Here are the two chains we worked with, starting with the target, a putative adenylate kinase from Euryarchaeota: MMIALSGTPGTGKSSVADMLLQNGITVIRATETVDPYRLGADPDRDTDIIDDEQWAKEFRPIDGVVEGHLSHLLRADRIIILRCRPDILKERLERRGYSEDKVRENVEAELLDVILAEAVDIHGPEKIYEIDTTKDDMTSVTRKVLEVITGTATPASGTVDWLIACGDML
And here is the binder we began from, a nanobody of 118 residues: QVQLVESGGGLVQPGGSLRLSCVDSRSKFRRRIANWYRQAPGKERELVAALRRPSKTYYADSVKGRFTISRDNAKNTVYLQMRDLKPEDTAVYYCNLFRSSFDRSGPWGQGTQVTVSS

Folding the sequences together gives this model.
Amino acid sequence: MMIALSGTPGTGKSSVADMLLQNGITVIRATETVDPYRLGADPDRDTDIIDDEQWAKEFRPIDGVVEGHLSHLLRADRIIILRCRPDILKERLERRGYSEDKVRENVEAELLDVILAEAVDIHGPEKIYEIDTTKDDMTSVTRKVLEVITGTATPASGTVDWLIACGDML
Amino acid sequence: QVQLVESGGGLVQPGGSLRLSCVDSRSKFRRRIANWYRQAPGKERELVAALRRPSKTYYADSVKGRFTISRDNAKNTVYLQMRDLKPEDTAVYYCNLFRSSFDRSGPWGQGTQVTVSS
């Protein structure tokens, strides 16, 4: 069974993946698999341009978790989407030293549900497990992720609407 | 390779209507978030409307009730219907289709000029 752990940068994917590894769960970091699909770099956005369609097409299934903000594009059995309230996300990304433009891009993407919308379009809502990480309790978030892995969680999508809560940030 | 193409702008009198179109031939993910932005001379680009899902839209306060965003997935086309146009709506209008793979920050199109002049 392959499980995707996705979400906008800064939603806690890496921290959850670390805790999953400590619990003996197999985790692949998607960033470690994309090099053959690199099309170039965008120095203005301090980011790489990836042929994500070819990457997702050629990705061989594993028994475990694939962690990364593109992992919801994979043909996984269950899709976990970490969410974070955009004002909190902004603070987290600024502490990482992201440029103002990169922070704005990611905050807007989270406000507009970009990753969730892609995941629902690809997989349907029955495979989607949305988890709000705003409170920074990674132990609690990891417990919810483990419930998805073990099959005891119920699919949930559309559980947050950040434009209602934070639309003035646009 | 492929870019967003905006059209439907023009010169219109106050109170008039225009329908902007945005065609995207790049995407297999036709449910991407569709956005319209505008940029007036000397101002920053601002988000005017966004369509996340059929029941989940966003409109800037300055255009609520006058502008309607929609899409036709079969034609890969996003529309902005503008009614009761005002001089302050004068700007170049751009569309963008958001996705996780950084295409959001890809090249903006040339946009389509809307000029509202009495």

Adenylate kinases shuttle phosphate groups between adenine nucleotides. Both chains were numbered sequentially from their first residue, so the nanobody numbers will not match the usual antibody schemes. Every structure and every outcome I describe was computed, not measured, and any of them could be mistaken.

The site on the target mixed two kinds of surface. One was acidic: Asp52, Glu53, Glu105, Glu108, Asp113, Glu118, Asp121 and Asp161. The other was greasy: Leu112, Val114, Ile115, Leu163 and Leu170. In the starting model, the binder's first two loops offered mostly positive charge, with Lys28 paired to target Glu53, Arg31 to Asp121, and Arg52, Arg53 and Lys56 to Asp113, Asp161 or both. The third loop, residues 98 to 105, lay across the middle.

The first trial made two substitutions in that third loop, F102E and S105G. Phe102 had rested against target Thr47, Asp48 and His69, with a backbone hydrogen bond to Arg45; Ser105 had hydrogen-bonded to Arg45 and Glu105. Relative to the starting design, the predicted affinity of this binder for the target was raised. Both changes were carried forward. Glu102 made no steady contact, while Gly105 bonded to target Glu105 through its backbone. The contacts did not explain the gain, and the two substitutions were never separated.

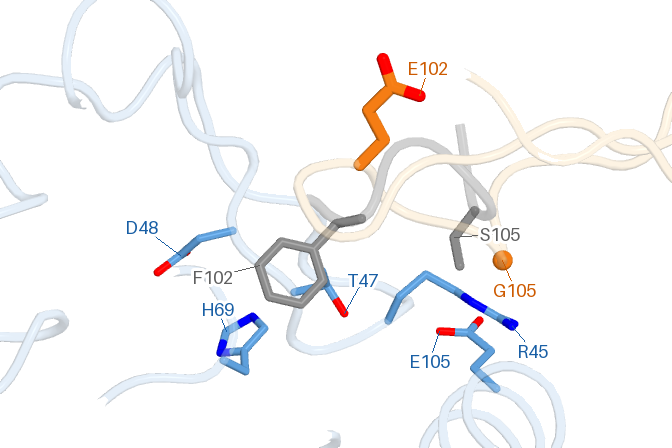
F102E and S105G, with the old side chains in gray, the new ones in orange and target residues Arg45, Thr47, Asp48, His69 and Glu105 in blue. These views use one predicted model apiece and draw its polar contacts as dashes; the description keeps to bonds found in a majority of the models.

Next came R31K, in the first loop. In the working design, Arg31 no longer held any steady target contact. The R31K variant was scored, and the predicted verdict was inconsequential, so the working design stayed as it was. Lys31 made no steady contact either. One positive charge had replaced another at a spot that touched little, which probably explains the tie.

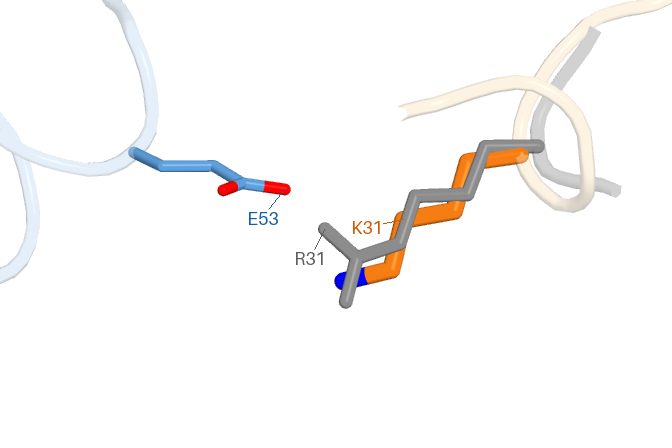
R31K in the first loop, with target Glu53.

The third trial was R52I, in the second loop. Arg52 had lain against target Leu112 and Leu163 and formed salt bridges with Asp113 and Asp161. The variant was judged likely to bind the target more avidly than the working design, and it became the new one. Ile52 kept only the contact with Leu112, while neighboring Arg53 and Lys56 now both paired with Asp113. A greasy side chain probably suited the leucine, with the neighbors still serving the acid.

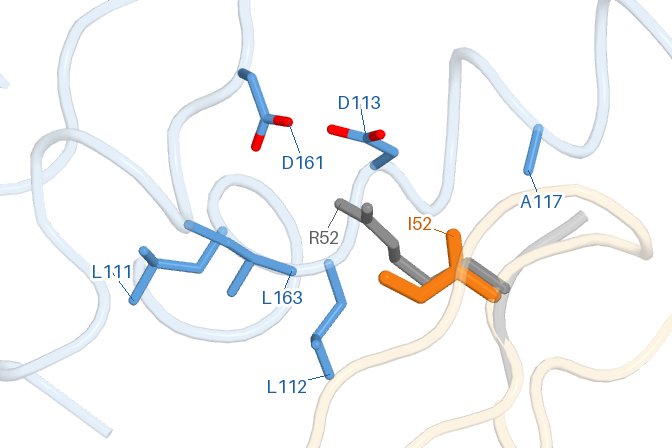
R52I beside target Leu111, Leu112, Asp113, Ala117, Asp161 and Leu163.

Then S101G, back in the third loop. Ser101 had hydrogen-bonded to target Asp52 and sat against Asp52 and Leu70. This was likely a poorer binder than the working design, by the model's estimate, and it was set aside. Gly101 only grazed Leu70, and a nearby salt bridge between binder Asp103 and target Arg45 also disappeared. Glycine has no side chain to bond with Asp52, which is the likeliest cost.

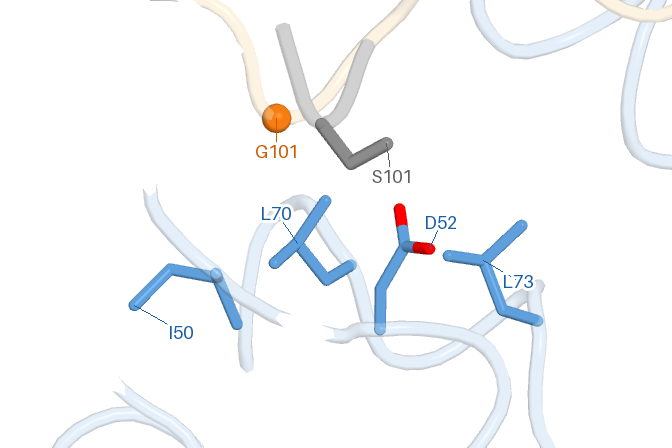
S101G near target Ile50, Asp52, Leu70 and Leu73.

The fifth trial paired I33Y in the first loop with Y58T in the second. Ile33 had rested on target Val114, and Tyr58 on Leu163 and Leu170. Relative to the working design, the predicted affinity was lowered, and by a wide margin, so neither change was kept. Tyr33 still met Val114, and Thr58 met Leu112 and Leu163, but the whole binder settled differently. Lys28 lost Glu53 and Arg30 lost Asp121. Fewer charge pairs may have contributed, though we could not say which substitution was to blame.

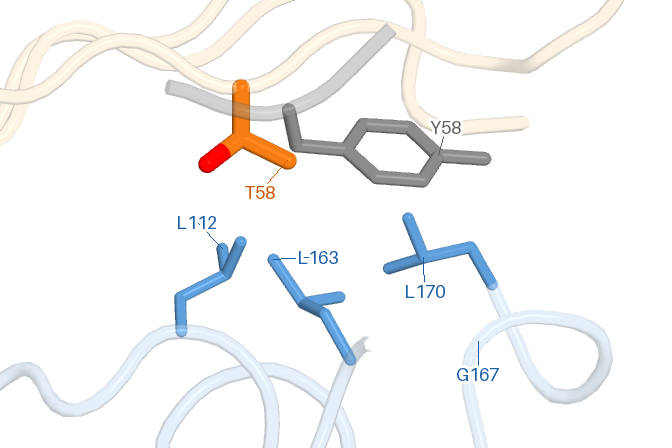
Y58T, one of this trial's two substitutions, with target Leu112, Leu163, Gly167 and Leu170.

R99H followed, in the third loop. Arg99 had formed a salt bridge with target Asp52. The variant was scored, and the predicted verdict was detrimental; the working design did not change. His99 made only light contact with Asp52, Val114 and Glu118. Lys28 and Arg31 swung over to Asp52, but Arg30 let go of Asp121. Histidine is shorter than arginine and mostly uncharged at neutral pH, so it was probably a weak partner for an aspartate.

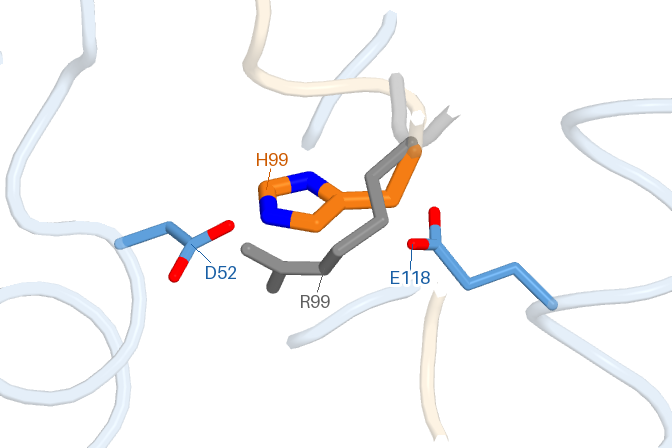
R99H with target Asp52 and Glu118.

The seventh trial was R104F. Arg104 had paired with target Glu108, lain against Glu105 and Glu108, and bonded to the backbone of Glu105. The R104F variant was predicted likely to bind the target more avidly than the working design, and it was carried forward. Phe104 turned to a different set of neighbors: Pro9, Asn106, Ala109, Val114 and Ile115. Most of those are nonpolar, so a large aromatic ring was probably a good match for them.

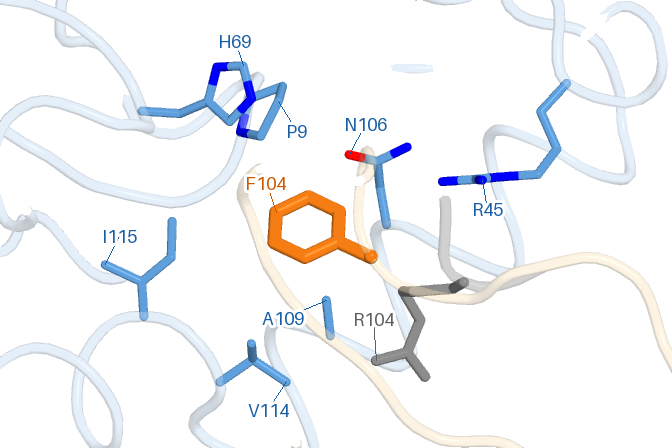
R104F among target Pro9, Arg45, His69, Asn106, Ala109, Val114 and Ile115.

The same position was then tried as F104I, giving up the five contacts just listed for whatever isoleucine could reach. By prediction it was likely a poorer binder than the working design, so phenylalanine stayed. Ile104 kept only Ala109. It is just as greasy in character but smaller and not aromatic, and it probably could not cover the same surface.

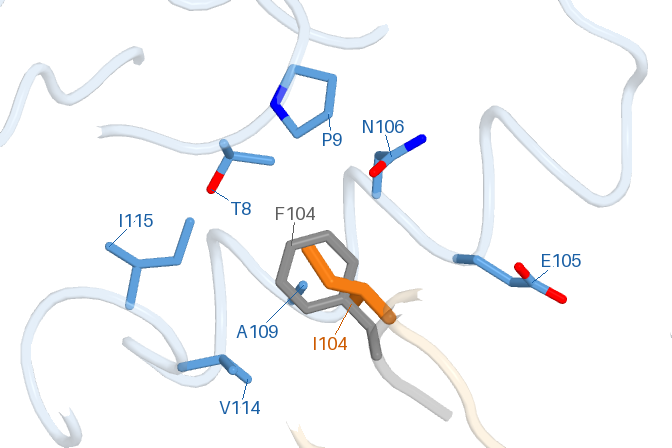
F104I with target Thr8, Pro9, Glu105, Asn106, Ala109, Val114 and Ile115.

At the start of the third loop, the next trial made F98R. Phe98 had rested against target Glu108, Ala109 and Val114. Relative to the working design, the predicted affinity was neither raised nor lowered, and Phe98 was retained. Arg98 formed salt bridges with Glu105 and Glu108 and bonded to the backbone of Glu105. Meanwhile Phe104 lost Pro9 and Asn106. Charge attraction had probably made up for the greasy contact that was lost.

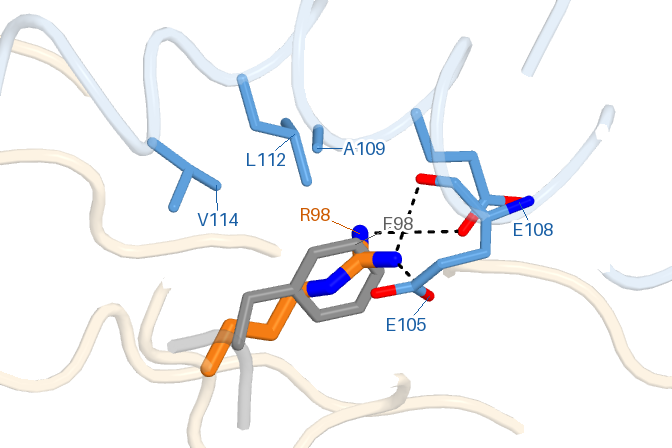
F98R near target Glu105, Glu108, Ala109, Leu112 and Val114.

Trial ten was S100N. Ser100 had held target Glu118 twice, through its backbone and through its side chain. The variant was scored, and the predicted verdict was strongly detrimental; the serine stayed. Asn100 made only passing contact with Asp52, Leu70, Val114 and Glu118, and the binder shifted in its place. Tyr37 lost its hydrogen bond to Glu108, and Ser101 its backbone pairing with Ile50. Asparagine is polar too, so its larger size was the likelier problem.

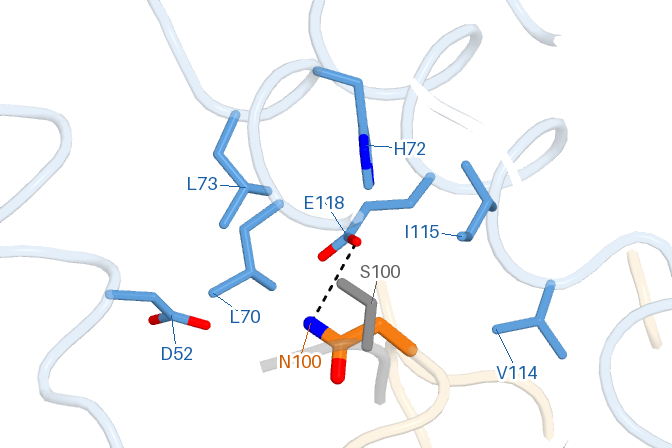
S100N with target Asp52, Leu70, His72, Leu73, Val114, Ile115 and Glu118.

Y58F removed a single hydroxyl in the second loop. Tyr58 had rested on target Leu163 and Leu170. The variant was predicted to bind the target about as well as the working design, which was left alone. Phe58 met the same two leucines. The hydroxyl had made no hydrogen bond to the target, so little was probably lost with it.

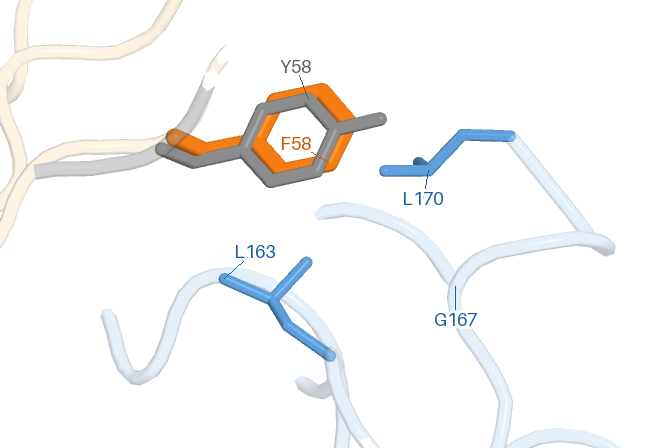
Y58F against target Leu163, Gly167 and Leu170.

Position 100 came up again as S100A, with the serine still bonded to target Glu118 through both backbone and side chain. This one was likely on par with the working design, as far as the model could tell, and serine was kept. Ala100 held on to the backbone bond and lost the other. The side-chain bond had apparently been worth little, provided the residue stayed small.

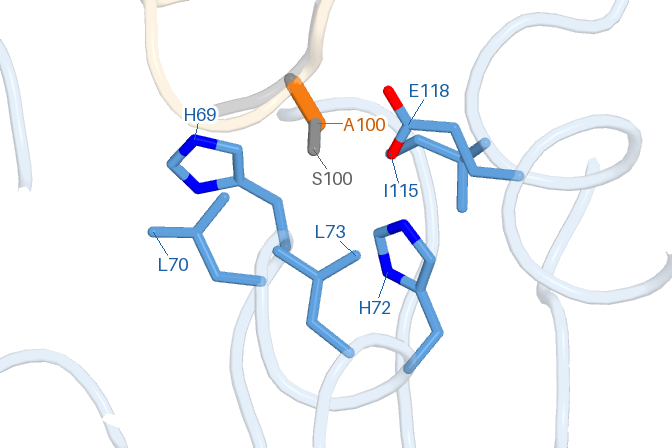
S100A with target His69, Leu70, His72, Leu73, Ile115 and Glu118.

The next trial was D103G. Asp103 had lain against target Thr47, with its backbone bonded to Arg45. Relative to the working design, the predicted affinity was raised, and Gly103 was carried forward. The backbone bond to Arg45 survived, and neighboring Glu102 now touched Ile49. The contacts explained only part of this; shedding a negative charge against a largely acidic surface may have helped.

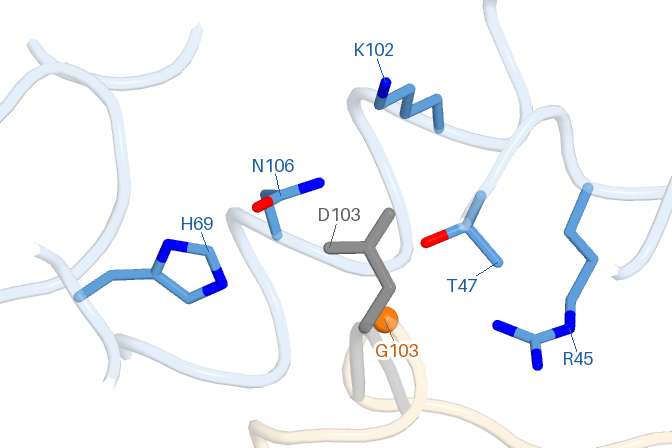
D103G near target Arg45, Thr47, His69, Lys102 and Asn106.

S101V returned to a position we had seen before. Ser101 was bonded to target Asp52 through its side chain and to Ile50 backbone to backbone. The variant was scored, and the predicted verdict was detrimental, so serine remained. Val101 lay against Ile50 and Asp52 but made neither hydrogen bond. Valine, like glycine, has no polar side chain to offer Asp52, which fits both results here.

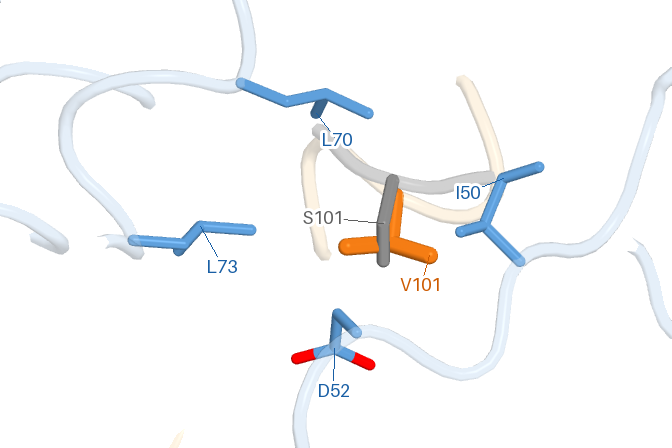
S101V with target Ile50, Asp52, Leu70 and Leu73.

R99P was next, again replacing the arginine paired with target Asp52. The variant was judged likely to bind the target less avidly than the working design, and it was dropped. Pro99 only brushed Glu118. Arg30 lost Asp121, and Gly103 lost its backbone bond to Arg45. Proline carries no charge, so it could not replace the salt bridge.

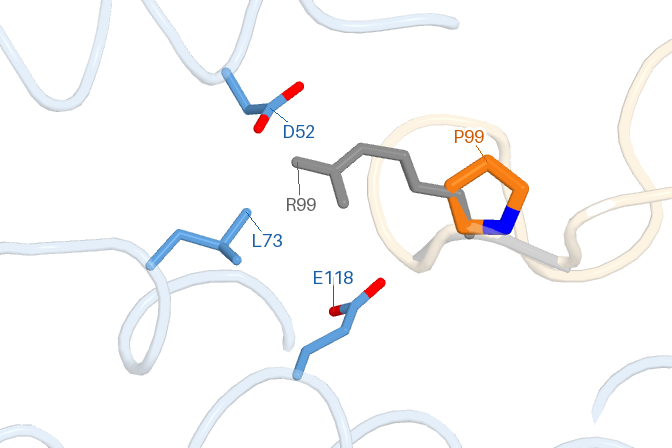
R99P with target Asp52, Leu73 and Glu118.

Then came a pair, S100I with G103R. Ser100 had its two bonds to target Glu118, and Gly103 its backbone bond to Arg45. Together they made what was likely a much poorer binder than the working design, again by prediction, and neither was kept. Ile100 met Val114, Ile115 and Glu118 and kept its backbone bond, while Arg103 pressed against Arg45 and Thr47. Two arginines side by side tend to repel, but the trial could not separate that from the bulkier residue at 100.

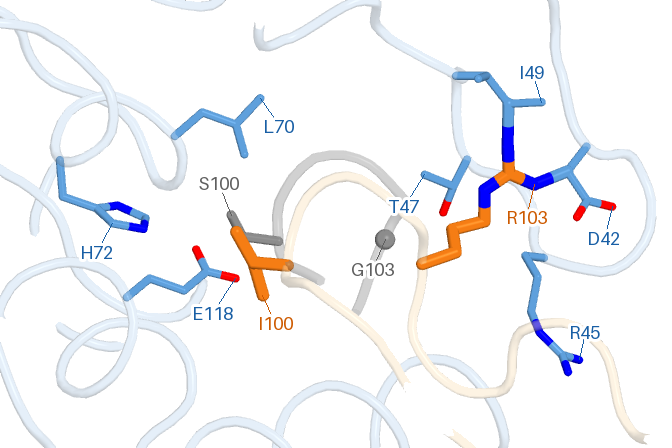
S100I and G103R with target Asp42, Arg45, Thr47, Ile49, Leu70, His72 and Glu118.

S100Y was made on the same serine, with the same two bonds to target Glu118. Relative to the working design, the predicted affinity was lowered, and serine stayed. Yet Tyr100 touched Pro9, His69, Ala109, Val114 and Ile115, bonded to Asn106 and kept its backbone bond to Glu118. Phe98, though, lost Glu108 and Ala109. The ring's bulk probably disturbed its neighbors more than its own contacts repaid.

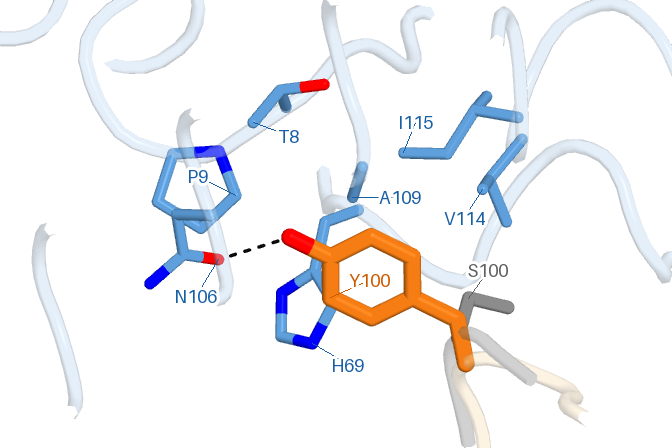
S100Y among target Thr8, Pro9, His69, Asn106, Ala109, Val114 and Ile115.

That was the last trial. The overall best was the design carrying R52I, F102E, D103G, R104F and S105G, predicted to be far better than the start: QVQLVESGGGLVQPGGSLRLSCVDSRSKFRRRIANWYRQAPGKERELVAALIRPSKTYYADSVKGRFTISRDNAKNTVYLQMRDLKPEDTAVYYCNLFRSSEGFGGPWGQGTQVTVSS

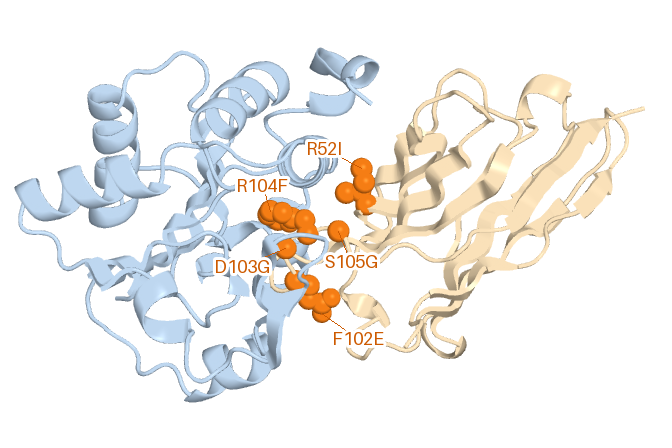
The whole final complex, with the target in pale blue, the binder in pale orange and the side chains that differ from the start as orange spheres.

So what did this target want from a binder? The predictions favored a third loop that did several different jobs. Position 104 called for a large aromatic, phenylalanine, against Pro9, Ala109, Val114 and Ile115; arginine and isoleucine both did worse. Position 99 called for arginine facing Asp52, and position 101 for serine, bonded to that same aspartate. Position 100 wanted something small, serine or alanine, with its backbone on Glu118. Glycine was favored over aspartate at 103.

In the second loop, isoleucine at 52 was favored over arginine, with Arg53 and Lys56 left to handle Asp113 and Asp161. Position 58 accepted tyrosine or phenylalanine against the leucines, and position 98 accepted either phenylalanine or arginine. Glu102 and Gly105 arrived together, so their separate worth stayed open, as did the blame within the failed pair at 33 and 58.

As for what to avoid, the predictions spoke against bulk at 100, against losing the charge at 99 or the hydroxyl at 101, and, less certainly, against arginine at 103 beside the target's Arg45. Extra contacts alone were no guarantee, as Tyr100 showed.